# Tuning a minibinder against a polyketide cyclase family protein

A tryptophan on the target's C-terminal strand was the landmark of this site. The target was a polyketide cyclase/dehydrase and lipid transport protein from Pseudomonadota, or possibly one domain of it.

Target sequence: MPKVYNSIVVDAPVERVWSRIRNFHDFSWAPSLIKSCKKVGGGGGYSVGARRLLNGEFLDTLIAYSEIERRIMYSMDEGPSPVSSGEIYNYVGNLHLLPVTIDDTTFVEWSGSWESASTEAVEYMNTVYRSLLADLAAEFTSESRRSEWIDQ

Starting minibinder, 94 residues: DDEKRNLLTIRFRANEENLYVVYNYYDEDGDPVAEAKEYDKADEGFVDKALAEAKKKLLEILGIDSEEVYEKVRKAIEEAAEDNGVRTLGIRKR

That tryptophan, Trp149, lay against the binder's Leu7 and Arg92. Binder strand 4 paired with the target backbone from Ser144 to Gln152, and strand 3 paired with the target's Lys35 and Cys37. All structures and effects on binding described here were computed, not measured. Every substitution was in the binder, and each mutant was compared with its parent, the best design up to that point.

## 1. p.Asn24Gln

Predicted affinity rose with p.Asn24Gln. On binder strand 2, asparagine had only grazed the target's Ser28, whereas glutamine rested against it and hydrogen-bonded to both Asp26 and Ser28. The extra methylene probably brought the amide within reach of these polar partners. This mutant became the parent.

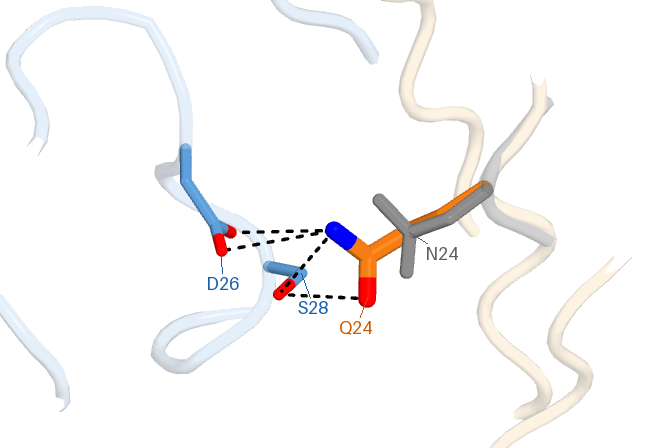
The p.Asn24Gln site, with the old side chain in gray, the new one in orange and target residues Asp26 and Ser28 in blue. Only one of the repeated predictions is pictured each time, with dashes for its possible hydrogen bonds; the text counts only contacts that most of the models share.

## 2. p.Glu35Val + p.Ala36Thr

The pair p.Glu35Val + p.Ala36Thr gave a poorer predicted binder and was dropped. On strand 3, position 35 stayed marginal, and position 36 kept its contacts with the target's Pro31 and Lys35. The binder's Val22, however, lost touch with Pro31. The branched threonine may have crowded that patch, though this mutant could not separate the substitutions.

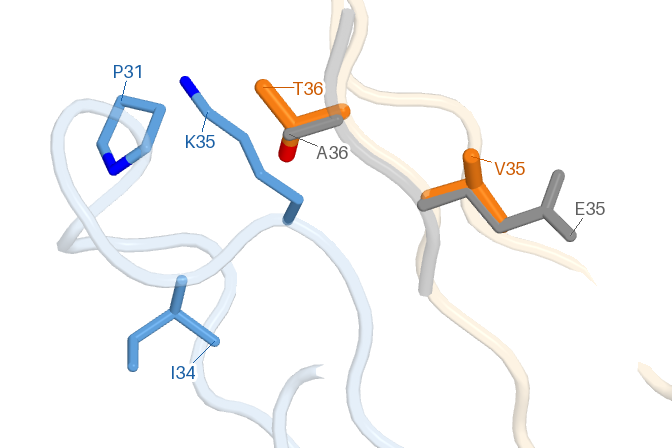
The p.Glu35Val + p.Ala36Thr pair beside target Pro31, Ile34 and Lys35.

## 3. p.Val33Ile + p.Leu89Phe

With p.Val33Ile + p.Leu89Phe, the modelled interaction got weaker, so the parent stood. Either residue at position 33 merely skimmed the target's Cys37. On strand 4, Phe89 reached target Glu148 as well as Ile150, but the binder's Lys72 came away from Ile150. The larger ring perhaps disturbed existing packing, although Ile33 could also have contributed.

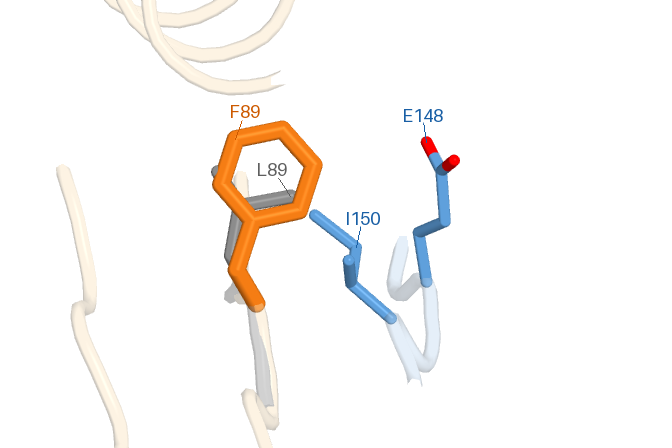
The p.Leu89Phe substitution near target Glu148 and Ile150.

## 4. p.Arg87Tyr

The substitution p.Arg87Tyr was predicted to be tolerated, with no clear gain, and was not kept. Arginine on strand 4 had hydrogen-bonded to the target's Ser144 backbone while sitting close to the similarly charged Arg146. Tyrosine lay against both residues without that bond. Relief of repulsion may have offset the loss.

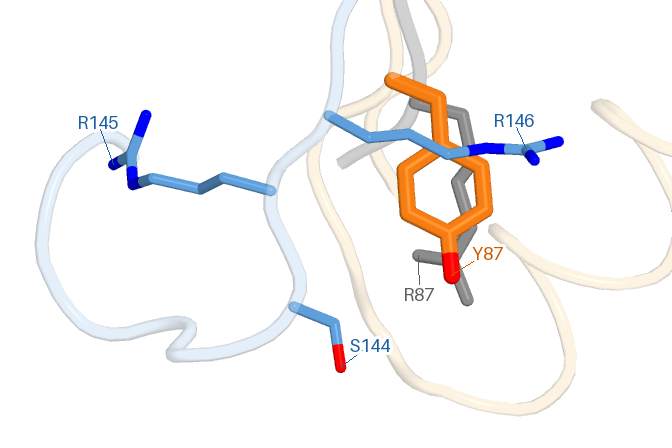
The p.Arg87Tyr site with target Ser144, Arg145 and Arg146.

## 5. p.Arg13Tyr

Predicted affinity fell sharply with p.Arg13Tyr. From strand 1, arginine had leaned on the target's Pro31, formed salt bridges with Asp135 and Glu139, and hydrogen-bonded to the Asp135 backbone. Tyrosine could not be placed reliably, so its contacts were unknown. Removing a flexible cation from beside this acidic helix was a likely cause, and Arg13 stayed.

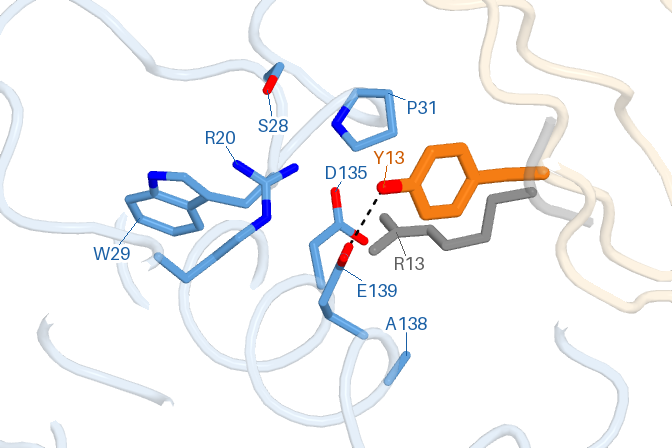
The p.Arg13Tyr site among target residues including Pro31, Asp135 and Glu139.

## 6. p.Arg13Lys + p.Lys93Tyr

The mutant p.Arg13Lys + p.Lys93Tyr was expected to be a weaker binder and was discarded. Lys13 kept the salt bridge to target Glu139 and bonded to the Trp29 and Asp135 backbones, but lost the Asp135 salt bridge. Binder loop position 93 hardly met target Gln152 in either form. Lysine's amine probably could not span the acids as a guanidinium did, though its effect was not isolated.

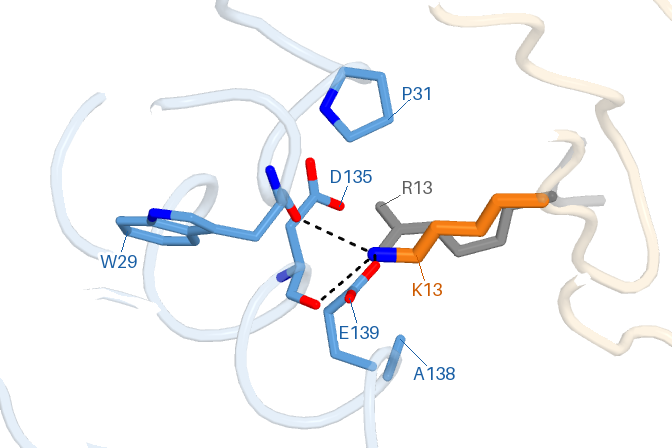
The p.Arg13Lys substitution facing target Trp29, Pro31, Asp135, Ala138 and Glu139.

## 7. p.Arg92Asn

The modelled interaction was essentially unchanged by p.Arg92Asn, and the parent remained. Asparagine gave up a salt bridge to the target's Asp151, touched Trp149, and preserved the backbone bonds to Ile150 and Gln152. At this end of strand 4, backbone pairing seemed to matter more than charge.

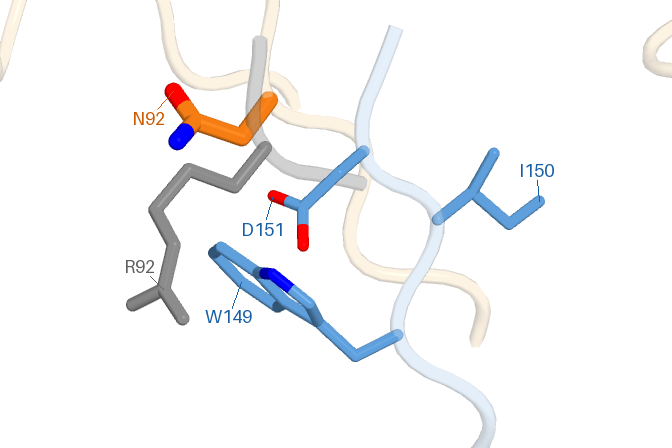
The p.Arg92Asn site alongside target Trp149, Ile150 and Asp151.

## 8. p.Arg13His

The substitution p.Arg13His was predicted to be severely damaging and was rejected. Where arginine had bridged the target's Asp135 and Glu139, histidine's placement was too uncertain to interpret. Being shorter and mostly neutral at physiological pH, it presumably supplied neither the reach nor the charge.

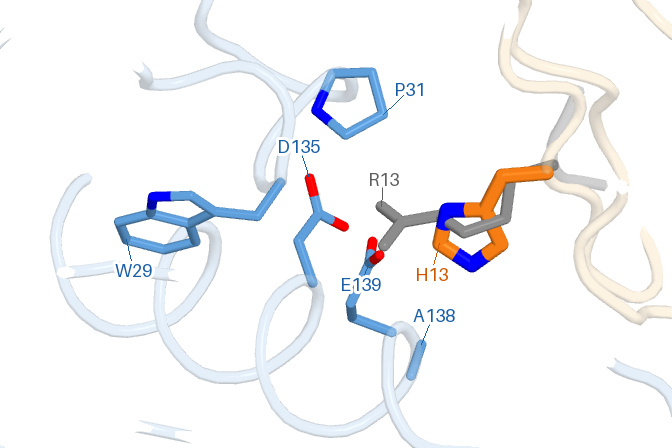
The p.Arg13His site with target Trp29, Pro31, Asp135, Ala138 and Glu139.

## 9. p.Arg11His + p.Val86Thr

Combining p.Arg11His + p.Val86Thr produced a far poorer predicted binder, and neither was retained. On strand 1, Arg11 had hydrogen-bonded to the target's Ser28 and formed a salt bridge with Glu139, despite lying near Arg20. Histidine made neither interaction. Thr86 preserved the strand 4 pairing and added a backbone bond to target Ser142, while binder Arg92 lost its bridge to Asp151. Losing Arg11 was a plausible cause, but neither substitution was tested alone.

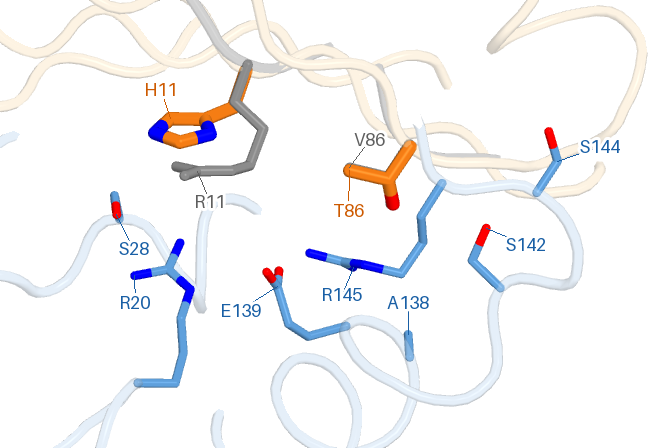
The p.Arg11His + p.Val86Thr pair amid target residues including Arg20, Ser28, Glu139 and Ser142.

## 10. p.Glu79Met + p.Arg94Asn

Predicted affinity held steady with p.Glu79Met + p.Arg94Asn, which was not carried forward. Methionine on helix 3 removed a salt bridge to the target's Arg146, and the binder's last residue remained at the fringe near target Gln152. That bridge may have been worth little, as is common when water competes for the charges.

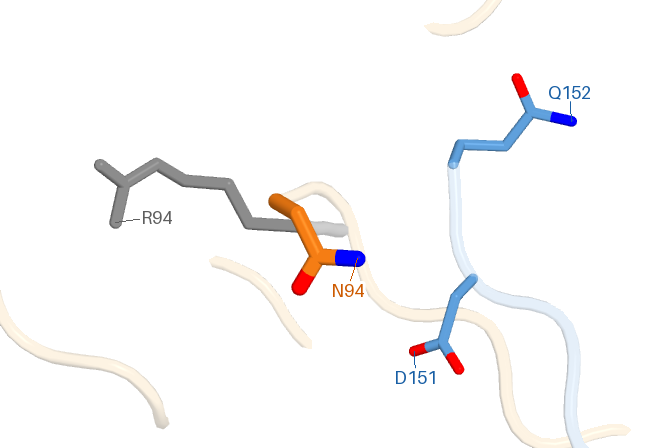
The p.Arg94Asn substitution near target Asp151 and Gln152.

## 11. p.Ala34Gln + p.Gly90Glu

The modelled interaction got stronger with p.Ala34Gln + p.Gly90Glu, and both entered the parent. On strand 3, Ala34 had offered only backbone pairing with the target's Cys37. Glutamine kept this, settled against Phe27, Ser28 and Cys37, and hydrogen-bonded to the Phe27 and Ser28 backbones, natural partners for a long amide. Glu90 maintained the strand 4 pairing and added contact with target Trp149. Either substitution could have explained the gain.

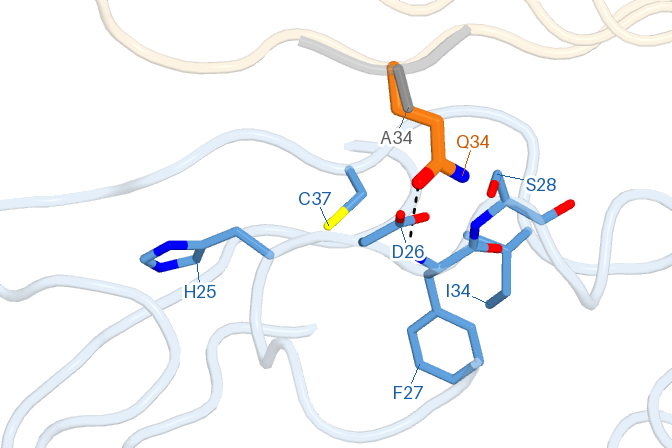
The p.Ala34Gln site with target residues including Phe27, Ser28 and Cys37.

## 12. p.Pro32Tyr

With p.Pro32Tyr, predicted affinity fell, so proline stayed on strand 3. Tyrosine kept proline's contact with the target's Lys39, added a backbone bond to it and reached His25. Meanwhile, binder Asp31 lost its contact and salt bridge with Lys39, although binder Asp27 gained a bridge to Lys38. Proline's rigidity may have held Asp31 in place, and the new contacts apparently did not compensate.

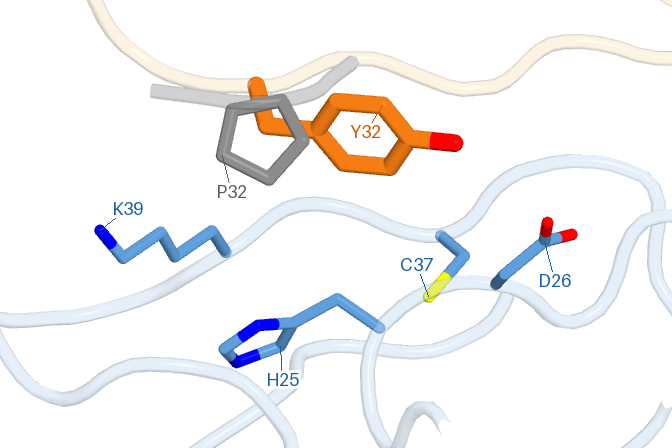
The p.Pro32Tyr substitution beside target His25, Asp26, Cys37 and Lys39.

## 13. p.Glu35Val + p.Gly45Glu

The pair p.Glu35Val + p.Gly45Glu was predicted to be neutral and was left behind. Position 35 still only brushed the target's Lys35 and Ser36, and loop position 45 had no lasting target contact. Tolerance of Val35 here pointed to Thr36 as the problem in mutant 2, albeit in a different parent.

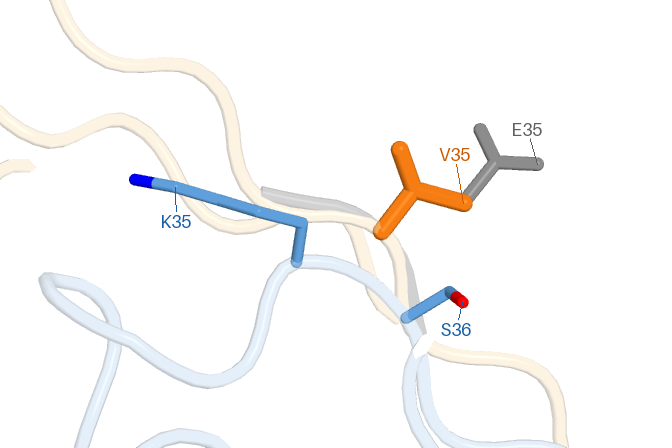
The p.Glu35Val site next to target Lys35 and Ser36.

## 14. p.Lys72Thr

The p.Lys72Thr mutant was expected to bind about as well as the parent, which stayed. On helix 3, threonine lost lysine's salt bridge to the target's Glu148 but still touched Ile150. As in mutant 10, a charge pair from this helix appeared dispensable.

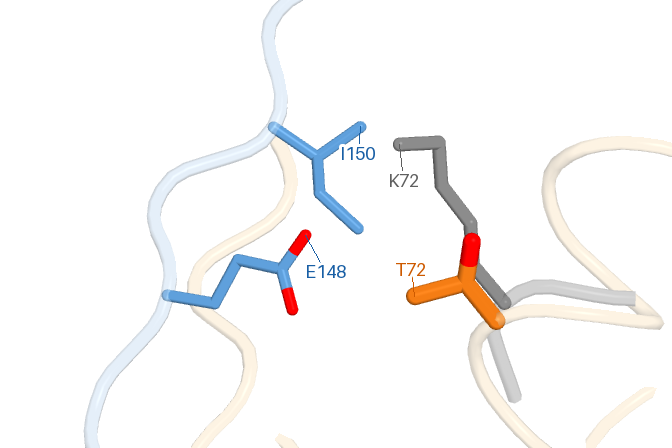
The p.Lys72Thr substitution with target Glu148 and Ile150.

## 15. p.Glu90Gly + p.Arg92Asn

Predicted affinity scarcely moved with p.Glu90Gly + p.Arg92Asn. Restoring glycine removed position 90's contact with the target's Trp149, while both positions kept their backbone pairing. Since Asn92 alone had been neutral, Gln34 probably supplied most of the gain in mutant 11. The parent retained Glu90 and Arg92.

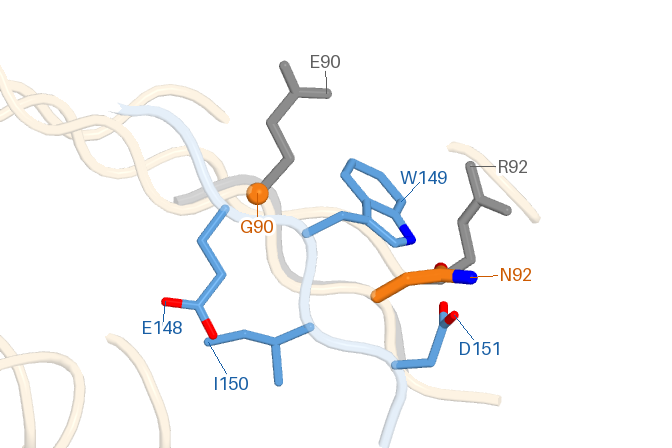
The p.Glu90Gly + p.Arg92Asn pair along target Glu148, Trp149, Ile150 and Asp151.

## 16. p.Arg13Leu + p.Arg92Leu

Together, p.Arg13Leu + p.Arg92Leu were predicted to be damaging and were set aside. Leu92 preserved arginine's contacts with the target's Trp149, Ile150 and Gln152. The nonpolar Leu13 lost the salt bridges and hydrogen bonds of Arg13, making only glancing contact with target Pro31 and Glu139. Position 13 was therefore the likelier cause.

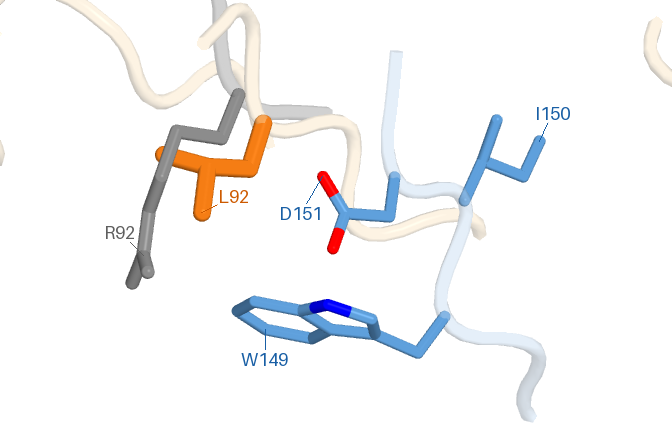
The p.Arg92Leu site beside target Trp149, Ile150 and Asp151.

## 17. p.Lys49Glu

The charge reversal p.Lys49Glu left the modelled interaction much as it was and was not adopted. Neither side chain at this helix 2 position engaged the target consistently, which probably explained the indifference.

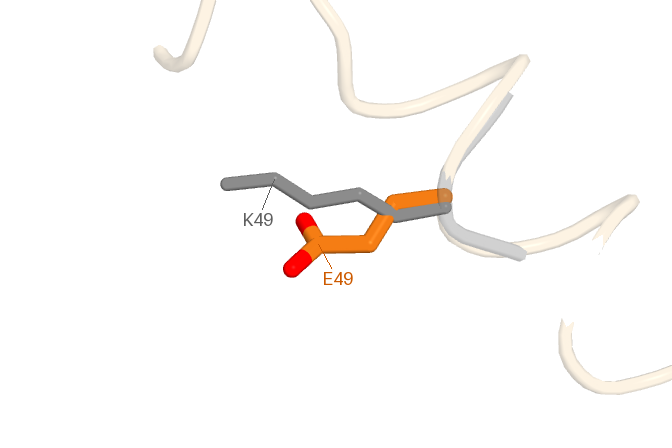
The p.Lys49Glu site, with no target residue near enough to draw.

## 18. p.Val86Gln + p.Arg87Tyr

The mutant p.Val86Gln + p.Arg87Tyr was a better predicted binder, and both substitutions were kept. On strand 4, Gln86 traded valine's contact with the target's Arg145 for contact with Glu139 and a hydrogen bond to its backbone, leaving the strand pairing intact. Tyr87 lay against target Arg146 without charge repulsion and bonded to Glu148 instead of Ser144. Binder Arg11 lost its bridge to Glu139. Tyr87 alone had been neutral, suggesting that Gln86 mattered, but the new tyrosine bond left a joint effect possible.

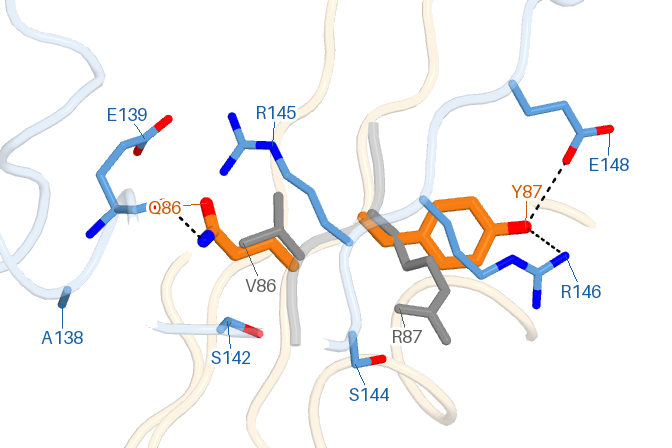
The p.Val86Gln + p.Arg87Tyr pair with target residues including Glu139, Ser144, Arg146 and Glu148.

## What this target wants from a binder

Mutant 18 was the best design overall and was expected to be a much stronger binder than the start. It carried p.Asn24Gln + p.Ala34Gln + p.Val86Gln + p.Arg87Tyr + p.Gly90Glu.

Final sequence: DDEKRNLLTIRFRANEENLYVVYQYYDEDGDPVQEAKEYDKADEGFVDKALAEAKKKLLEILGIDSEEVYEKVRKAIEEAAEDNGQYTLEIRKR

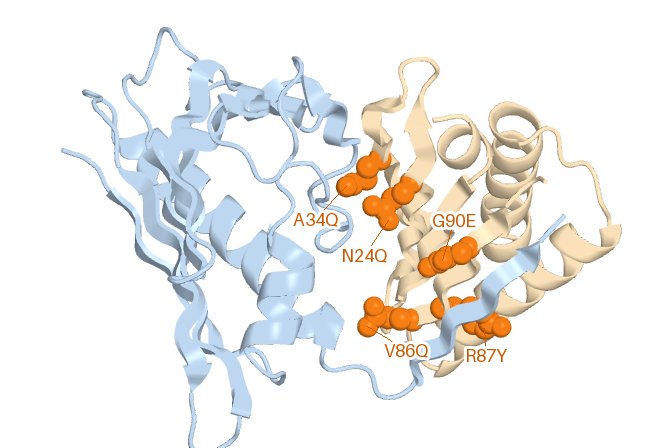
The whole final complex, with the target in pale blue, the binder in pale orange and side chains that differ from the start as orange spheres.

The predictions favored a binder that paired strands 3 and 4 with the target backbone and presented Arg13 to the target's Asp135 and Glu139. On that frame, they favored long, neutral side chains able to hydrogen-bond: glutamine at binder position 24, and probably at 34, for the target's Asp26 to Ser28 loop, and Gln86 with Tyr87 for target Glu139 and Glu148. Binder positions 35, 45, 49, 72, 79, 90, 92 and 94 appeared more permissive.

The predictions argued most clearly against replacing the binder's Arg13, especially with tyrosine or histidine, and also against exchanging Pro32 for tyrosine. Less certainly, because the evidence came from paired substitutions, they favored keeping Arg11 and avoiding extra bulk at positions 36 and 89, where neighboring binder residues already touched the target's Pro31 and Ile150.